# Changing an antibody against a Flavobacteriales cupin domain-containing protein

The target was a cupin domain-containing protein from Flavobacteriales: MIRYNQLDSLHDSTKSLSVNVLFEGKEGVTRSLQINKDGILAEHITKTDAILICVTGEVVYEDEKNNLKTLKAGDFYKIEPQVKHWVKGIENSQLLLIK

The starting heavy and light variable domains, each numbered sequentially: VH: EVQLVQSGAEVKKPGASVKVSCKASGYTFIYSNIYWVRQAPGQGLEWIGEIFAKYGGTNFNEKFKSRATLTVDTSTSTAYLELSSLRSEDTAVYYCARPFEEFYWGQGTLVTVSS VL: DIQMTQSPSSLSASVGDRVTITCKASQNVDDELAWFQQKPGKAPKGLIRSADDLLSGVPSRFSGSGSGTDFTLTISSLQPEDFATYYCQQYFNIPWTFGQGTKVEIK

This is the structural model for those sequences.
């Protein structure tokens, strides 16, 4: 079966963390993220609202306000601006960050 | 005040290992990342890797992944870089840094590798 | 790996000059671009994060602009303490990479 436009093809599968721009719209940018098992998107702050969507796999979102949310395929979380957060891979995961 | 204080200069022979420490103060250590960056004499800056203190999770520049070990001791708020199988081209000043928000840097640790 | 290319590699300028340094990324890094100043024998000092956010304690004569692949650091009126080497750095995708540096020298 031929697969076209797959998120995992945007990343080196051996990288524990990999980020690319998937789509640059007029008002915002959608990022494609790969976070493998035990990988980390470390300490981050967004300037504006953003939505993190787990497309495949499983990650944990955590922030300095003690919010902790496990995201599995199809789950999403709205990230509050100016709040320090980090995302840990529980399984090899493909995610979108929409701003 | 945020401070990152590194261990002193080291002189090593080829094939040896070096362990550089970086003691952090003035912020919540476990919520922060520590970068390691080096600068060879007269050269630019090269990122080695990072460690997130709470989980001990790491990301590496593949160039260093086989030789570099990053650790933290949360009880002392100290990060460590260990670089093994040293070569003369590893001679550099090694910096730790707390990235993002304000980009605080340690004072640097000169590691000299010579026969 | 994302290659960061700065222009120029060096420049000579006088106190009071407007200085512009550019940084080009080999691929889109969104706005995750920082600027650092480094003086001889010293650690780098952060100037700007997120392409255009001036860090605390940095003089307002420094400004940053750009997104995607093309970024600019501007010093509106060069001061004696600004003679240094300047680096851009992307923190969008690992490995985090630096430009080769731009040395700003007194004319």
């Amino acid at each position: 079966m031929i697969r076209y436009n797959q998120l995992d093809s945007l990343h080196d599968s051996t990288k524990s963390l990999s980020v690319n721009v998937l789509f640059e719209g007029k008002e915002g940018v959608t990022r494609s993220l790969q976070i493998n098992k035990d990988g980390i998107l470390a300490e981050h702050i967004t300037k504006t609202d953003a939505i993190l969507i787990c497309v495949t796999g499983e990650v944990v979102y955590e922030d300095e306000k003690n919010n902790l949310k496990t995201l599995k395929a199809g789950d999403f979380y709205k990230i509050e601006p100016q709040v320090k957060h980090w995302v840990k891979g529980i399984e090899n995961s493909q995610l979108l960050l929409i701003k | 005040e945020v401070q990152l204080v590194q261990s002193g200069a080291e002189v090593k022979k080829p094939g040896a290992s070096v362990k550089v420490s970086c003691k952090a103060s003035g912020y919540t250590f476990i919520y922060s990342n520590i970068y390691w960056v080096r600068q060879a004499p007269g050269q630019g800056l090269e990122w080695i890797g990072e460690i997130f203190a709470k989980y001990g999770g790491t990301n590496f520049n593949e160039k260093f992944k086989s030789r570099a070990t990053l650790t933290v001791d949360t009880s002392t708020s100290t990060a460590y870089l260990e670089l093994s199988s040293l070569r003369s081209e590893d001679t550099a000043v090694y910096y730790c840094a707390r990235p993002f928000e304000e980009f605080y840097w340690g004072q640097g640790t000169l590691v000299t590798v010579s026969s | 790996d994302i290659q960061m290319t700065q222009s120029p590699s060096s420049l000579s300028a006088s106190v009071g000059d407007r200085v512009t340094i550019t940084c080009k990324a080999s691929q889109n890094v969104d706005d995750e671009l920082a600027w650092f100043q480094q003086k001889p024998g010293k650690a780098p000092k952060g100037l700007i994060r997120s392409a255009d956010d001036l860090l605390s304690g940095v003089p307002s004569r420094f400004s940053g602009s750009g997104s995607g692949t093309d970024f600019t650091l501007t010093i509106s009126s060069l001061q004696p303490e600004d003679f240094a080497t300047y680096y851009c750095q992307q923190y969008f995708n690992i490995p985090w990479t630096f430009g080769q540096g731009t040395k700003v020298e007194i004319k």

All structures and binding effects described here were predicted by computer, and none was measured at the bench.

## Step 1

Light S50D/F92D was predicted to impair binding, so the starting design stayed. In CDR-L3, F92 had rested against target V19, N20, V21 and R31, whereas aspartate made only a salt bridge to R31. Light D50, in CDR-L2, kept a backbone hydrogen bond to target K47 and added packing there. The lost aromatic surface was the likelier cost.

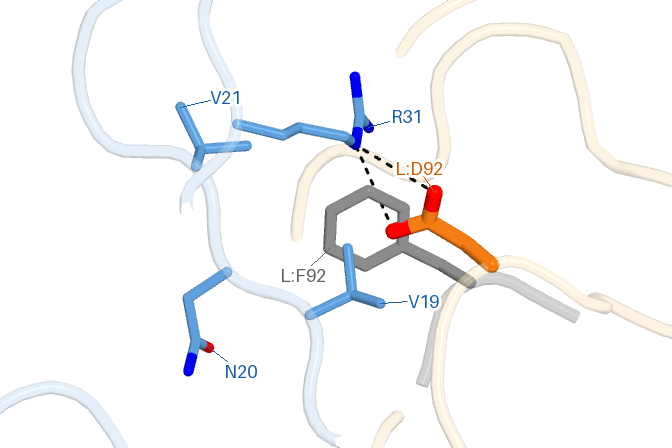
Light F92D beside target V19, N20, V21 and R31, with the old side chain gray, the new one orange and target residues blue. The close-ups each come from a single predicted structure, whose polar contacts are dashed; some don't hold up in repeat predictions, and the text doesn't count them.

## Step 2

Heavy E102D with light N93D was predicted to improve binding, and both were carried forward. Light D93, in CDR-L3, stopped packing against target S18 but kept its hold on V19 and formed a salt bridge with K15. That charge pair may explain the gain, since heavy 102, in CDR-H3, had no lasting target contact in either form.

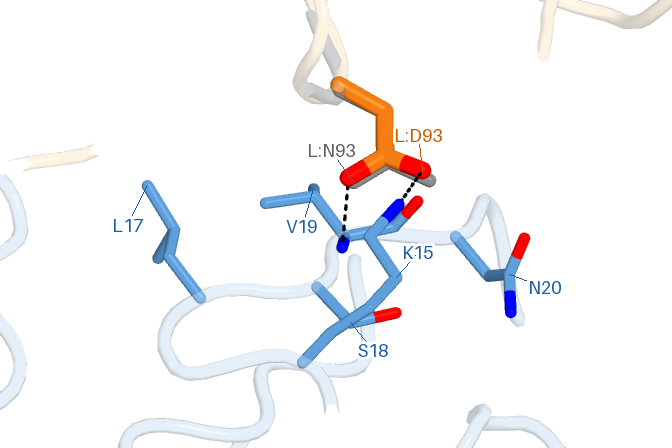
Light N93D with target K15, L17, S18, V19 and N20.

## Step 3

Predicted binding hardly moved with heavy T58R and light D31N, and neither was kept. Heavy 58, in CDR-H2, only grazed target S16 and I40 before and after. Light 31, in CDR-L1, traded salt bridges to target R31 and K99 for a hydrogen bond to R31. Neighboring acids, light D30 and E32, may have cushioned the loss.

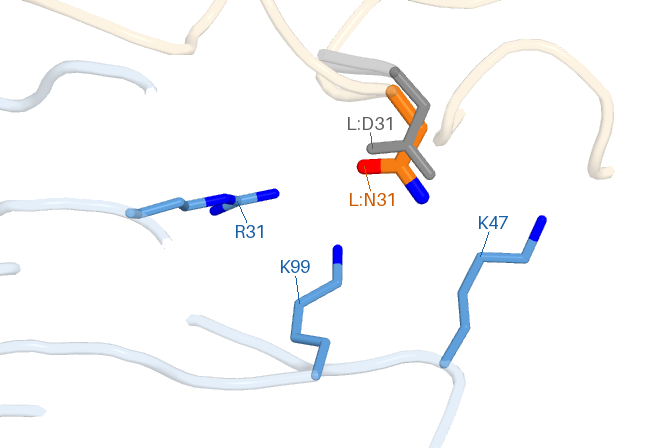
Light D31N with target R31, K47 and K99.

## Step 4

Heavy F52I with light S50G left predicted binding about level and was set aside. In CDR-H2, isoleucine lost contact with target E43 but still covered I40, A42 and W86, suggesting that an aliphatic side chain could serve this hydrophobic patch. Light 50 exchanged packing on target K47 for a backbone hydrogen bond.

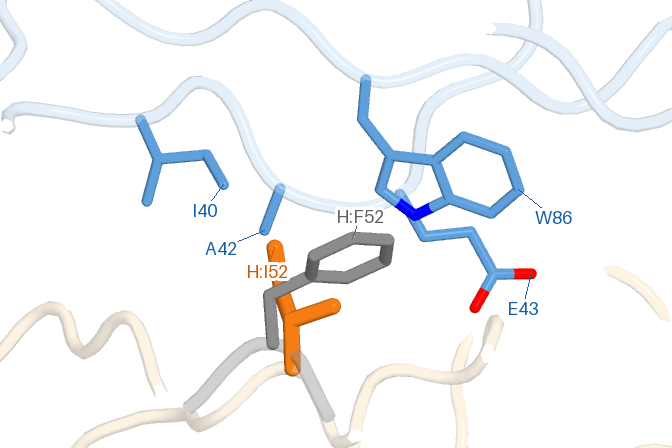
Heavy F52I with target I40, A42, E43 and W86.

## Step 5

For heavy Y31L with light N28S, the prediction was essentially unchanged, and the best design so far stood. Leucine, in CDR-H1, still lay against target W86 but no longer against E64. Serine, in CDR-L1, stayed on target V21 and lost a hydrogen bond to E24. Neither lost contact appeared essential.

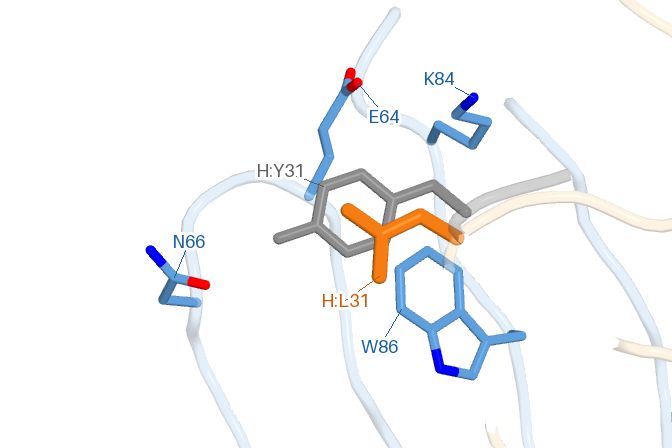
Heavy Y31L with target E64, N66, K84 and W86.

## Step 6

Light D31R/D53K was predicted to impair binding and was dropped. The aspartates had formed salt bridges, light D31 with target R31 and K99, and light D53, in CDR-L2, with target K47. The new arginine found no stable partner, while the lysine sat near K47's like charge. This basic face of the target probably repelled the added positive charges.

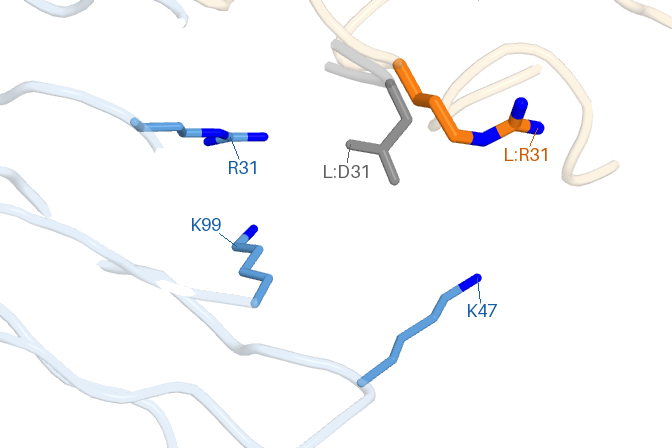
Light D31R with target R31, K47 and K99.

## Step 7

Heavy F100R with light D30S was discarded, as it was predicted to impair binding. Light D30, in CDR-L1, had packed against target V29 and R31 and formed salt bridges with R31 and K99; serine managed only a hydrogen bond to R31. In CDR-H3, arginine replaced the ring's packing on target E43 with hydrogen bonds to the E43 backbone and H44. Losing either the acid or the ring could have been responsible.

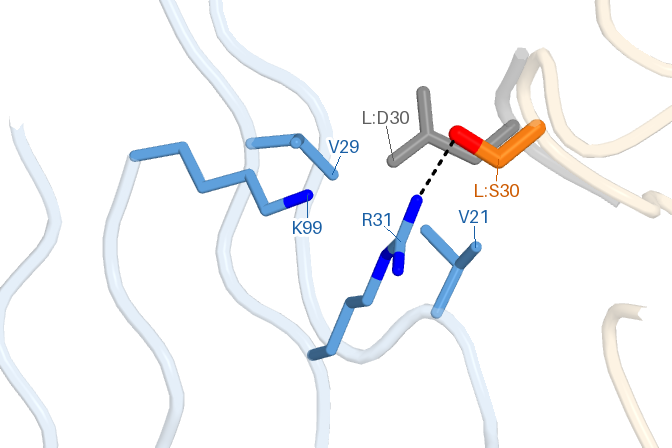
Light D30S with target V21, V29, R31 and K99.

## Step 8

Heavy Y31K/N33A, both in CDR-H1, was predicted to improve binding and entered the best design so far. Lysine left target E64 but still packed against W86 and hydrogen-bonded to N66, as suits a long side chain with a polar tip. Alanine gave up packing on target A42 yet kept the backbone hydrogen bond to E43, which needs no large side chain. Heavy F100 also gained contact with target I45. The two changes' shares could not be separated.

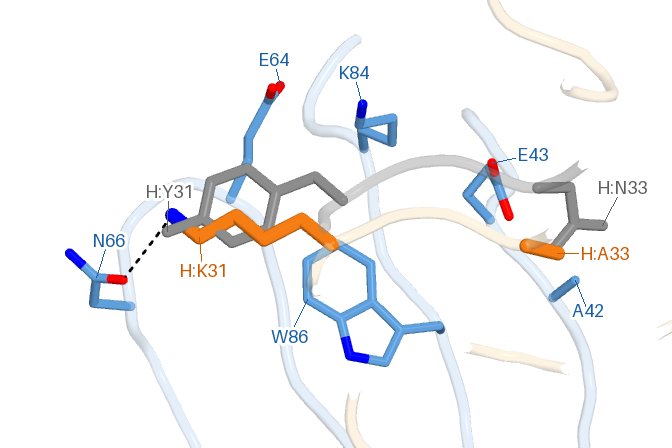
Heavy Y31K/N33A with target A42, E43, E64, N66, K84 and W86.

## Step 9

An improvement in binding was predicted for light E32D/W96Y, and both changes were adopted. The shorter acid, in CDR-L1, no longer packed against target R31 but retained the salt bridge to it and the hydrogen bond to H44. Light D31 gained a salt bridge to target K99, perhaps because the loop settled differently. In CDR-L3, tyrosine merely brushed target L17, where tryptophan had made no lasting contact.

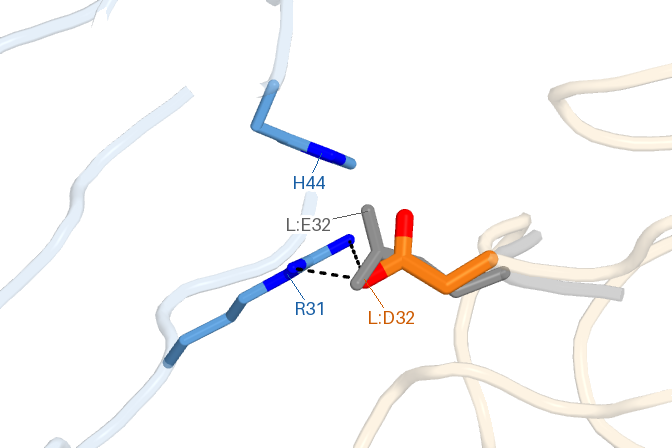
Light E32D with target R31 and H44.

## Step 10

Heavy Y55R with light D32K was predicted to impair binding severely and was rejected. Light K32 lost the bonds to target R31 and H44, and light D31 also lost its salt bridge to R31. In CDR-H2, arginine gave up the tyrosine's packing on target W86, but stayed against K88 and turned a hydrogen bond with E62 into a salt bridge. The charge reversal at light 32 seemed the likelier cause.

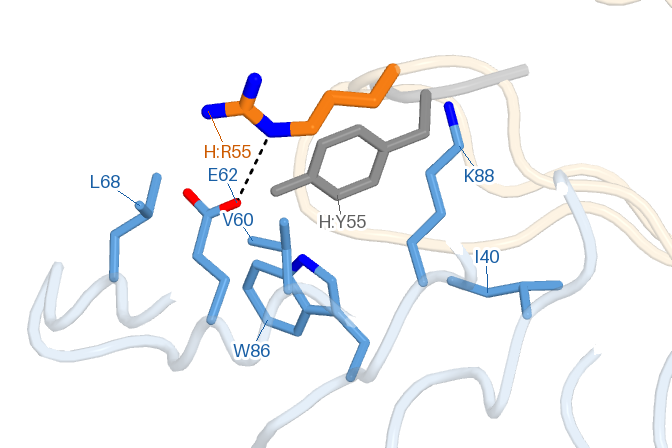
Heavy Y55R with target I40, V60, E62, L68, W86 and K88.

## Step 11

The computed effect of heavy Y55S/N59V was to impair binding, so it went no further. Serine touched target K88 but reached neither E62 nor W86. Valine, also in CDR-H2, stayed against target L17 but could not reproduce the asparagine's hydrogen bonds to S16 and the I40 backbone. Either loss could have mattered.

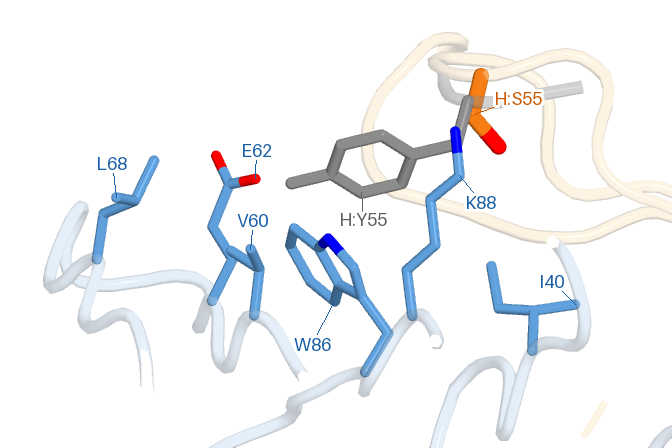
Heavy Y55S with target I40, V60, E62, L68, W86 and K88.

## Step 12

Heavy S32T with light Y96H made little difference to predicted binding and was not retained. Threonine, in CDR-H1, lost the serine's hydrogen bond to target E43, and histidine lost the tyrosine's faint touch on target L17. Both contacts seemed dispensable.

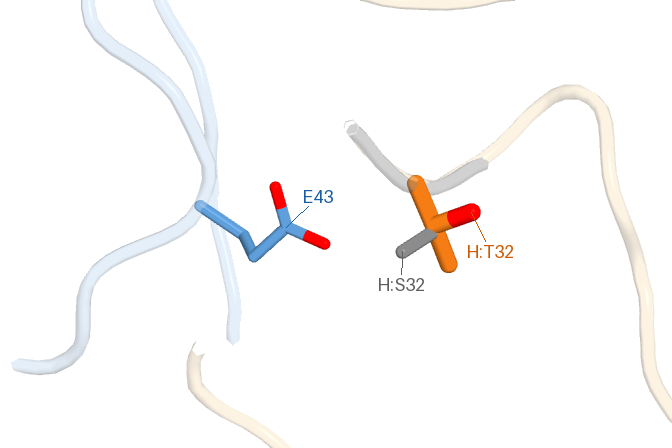
Heavy S32T with target E43.

## Step 13

Heavy E101F with light D32H was predicted to impair binding sharply and was abandoned. In CDR-H3, phenylalanine replaced a salt bridge to target K84 with packing on I45 and K84. Histidine hydrogen-bonded to target R31 but lost the salt bridge and the bond to H44. As in step 10, a large setback accompanied removal of the acid at light 32, though again alongside another change.

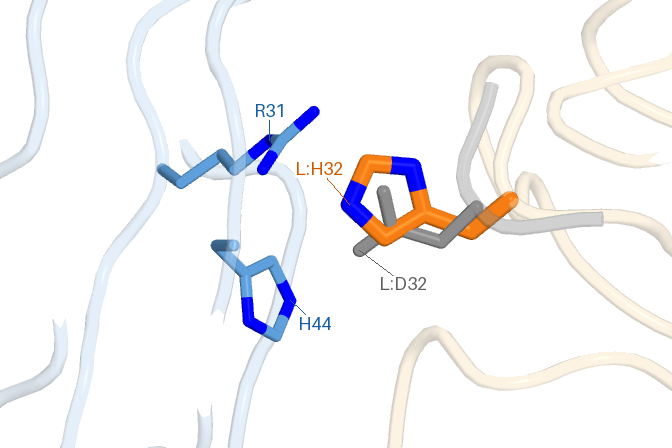
Light D32H with target R31 and H44.

## Step 14

With heavy F52L/Y55G, predicted binding stayed about the same, as did the best design so far. Leucine held target I40 and W86 but not A42. Glycine lost all the tyrosine's side-chain contacts and made a backbone hydrogen bond to target K88. The ring thus looked replaceable, which pointed toward N59V in step 11, although glycine might have allowed a backbone shape that serine could not.

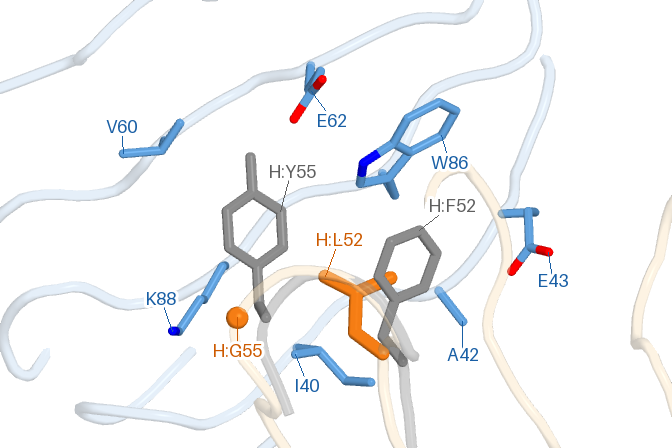
Heavy F52L/Y55G with target I40, A42, E43, V60, E62, W86 and K88.

## Step 15

Heavy A33R/Y55E was predicted to impair binding and was not taken up. Glutamate formed a salt bridge with target K88 but sat close to the like-charged E62. Arginine added packing on target A42 and E43 and a salt bridge to E43, while heavy K31 and S32 lost their hydrogen bonds to target N66 and E43. Repulsion or crowding of CDR-H1 may have outweighed the new bridges.

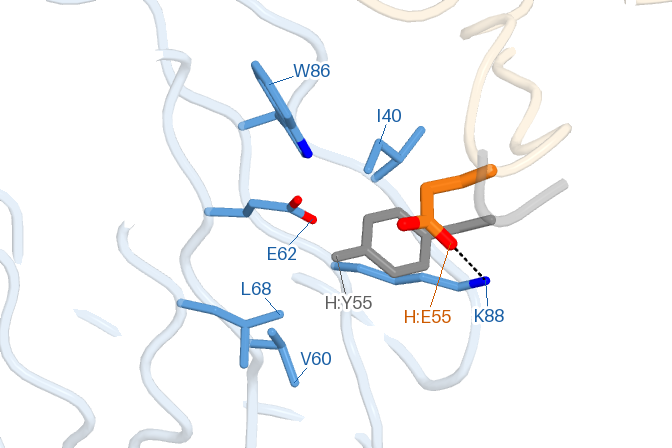
Heavy Y55E with target I40, V60, E62, L68, W86 and K88.

## Step 16

No clear shift in binding was predicted for heavy F52L with light D52I, and neither was carried forward. Leucine again lay on target I40 and W86. Isoleucine, in CDR-L2, gave up a salt bridge to target K47, but light D53 formed one, apparently standing in for its neighbor.

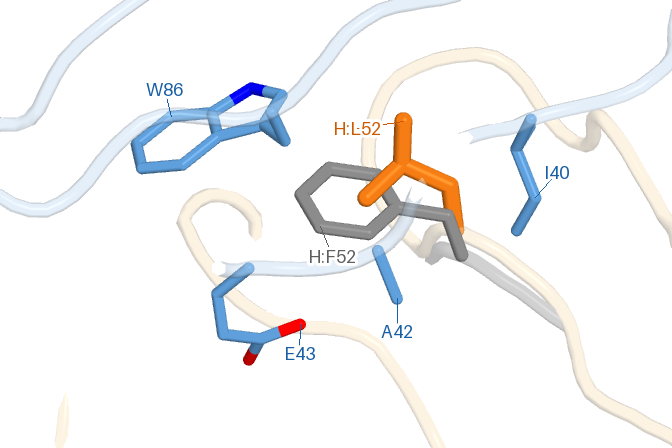
Heavy F52L with target I40, A42, E43 and W86.

## Step 17

Heavy K31Y with light F92Y was predicted to impair binding, leaving the best design so far in place. Restoring heavy Y31 kept the packing on target W86 but removed the hydrogen bond to N66. Light Y92 hydrogen-bonded to the backbone of target N20 and V21 but stopped packing on V21, and light D32 lost its bond to target H44. The reversal, the added hydroxyl or both could have been the cause.

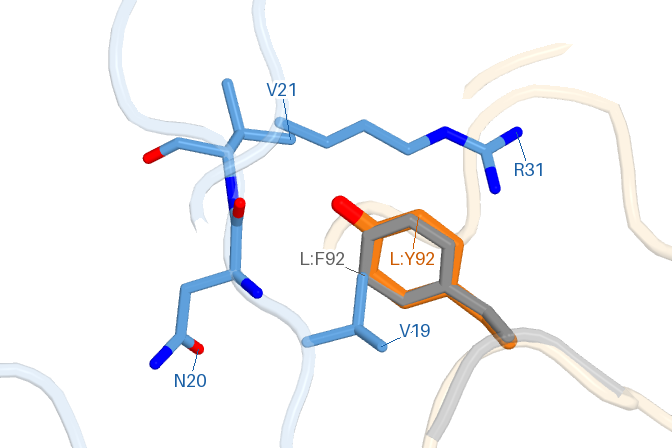
Light F92Y with target V19, N20, V21 and R31.

## What the target wants

The best design came from step 9 and combined heavy Y31K/N33A/E102D with light E32D/N93D/W96Y. It was predicted to bind far better than the start, with a confidently modelled interface.

Its sequence was: VH: EVQLVQSGAEVKKPGASVKVSCKASGYTFIKSAIYWVRQAPGQGLEWIGEIFAKYGGTNFNEKFKSRATLTVDTSTSTAYLELSSLRSEDTAVYYCARPFEDFYWGQGTLVTVSS VL: DIQMTQSPSSLSASVGDRVTITCKASQNVDDDLAWFQQKPGKAPKGLIRSADDLLSGVPSRFSGSGSGTDFTLTISSLQPEDFATYYCQQYFDIPYTFGQGTKVEIK

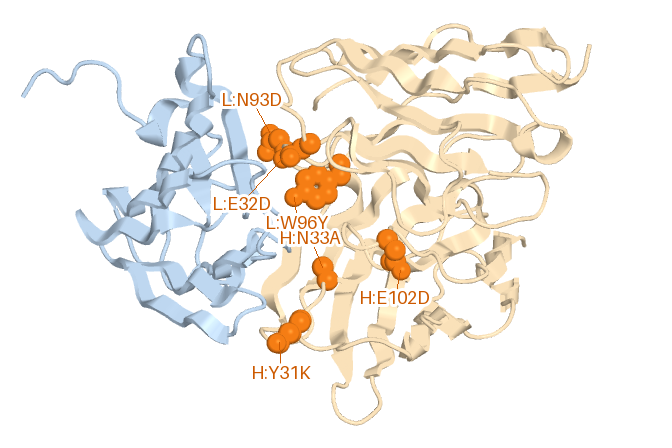
The final complex, with the target pale blue, the binder pale orange and side chains that differ from the start as orange spheres.

Because changes came in pairs, each preference was an inference. The predictions favored an acidic light chain facing the target's basic residues: aspartates at light 30 and 32 for target R31 and K99, an acid in CDR-L2 for K47, and aspartate at light 93 for K15. Light 32 looked the most sensitive, while light 31 tolerated a neutral amide. Phenylalanine was favored at light 92, over target V19 to V21.

On the heavy chain, the predictions favored lysine at 31 by target W86 and N66, a small residue at 33, and a hydrophobic one at 52 against target I40 and W86, where phenylalanine, isoleucine and leucine all served. They also supported keeping heavy N59 for its hydrogen bonds, F100 against target E43 to I45, and E101 opposite target K84.

The predictions argued against positive charges at light 31, 32 and 53, against removing the acids at light 30 and 32, and, less clearly, against arginine at heavy 33 or a charge at heavy 55.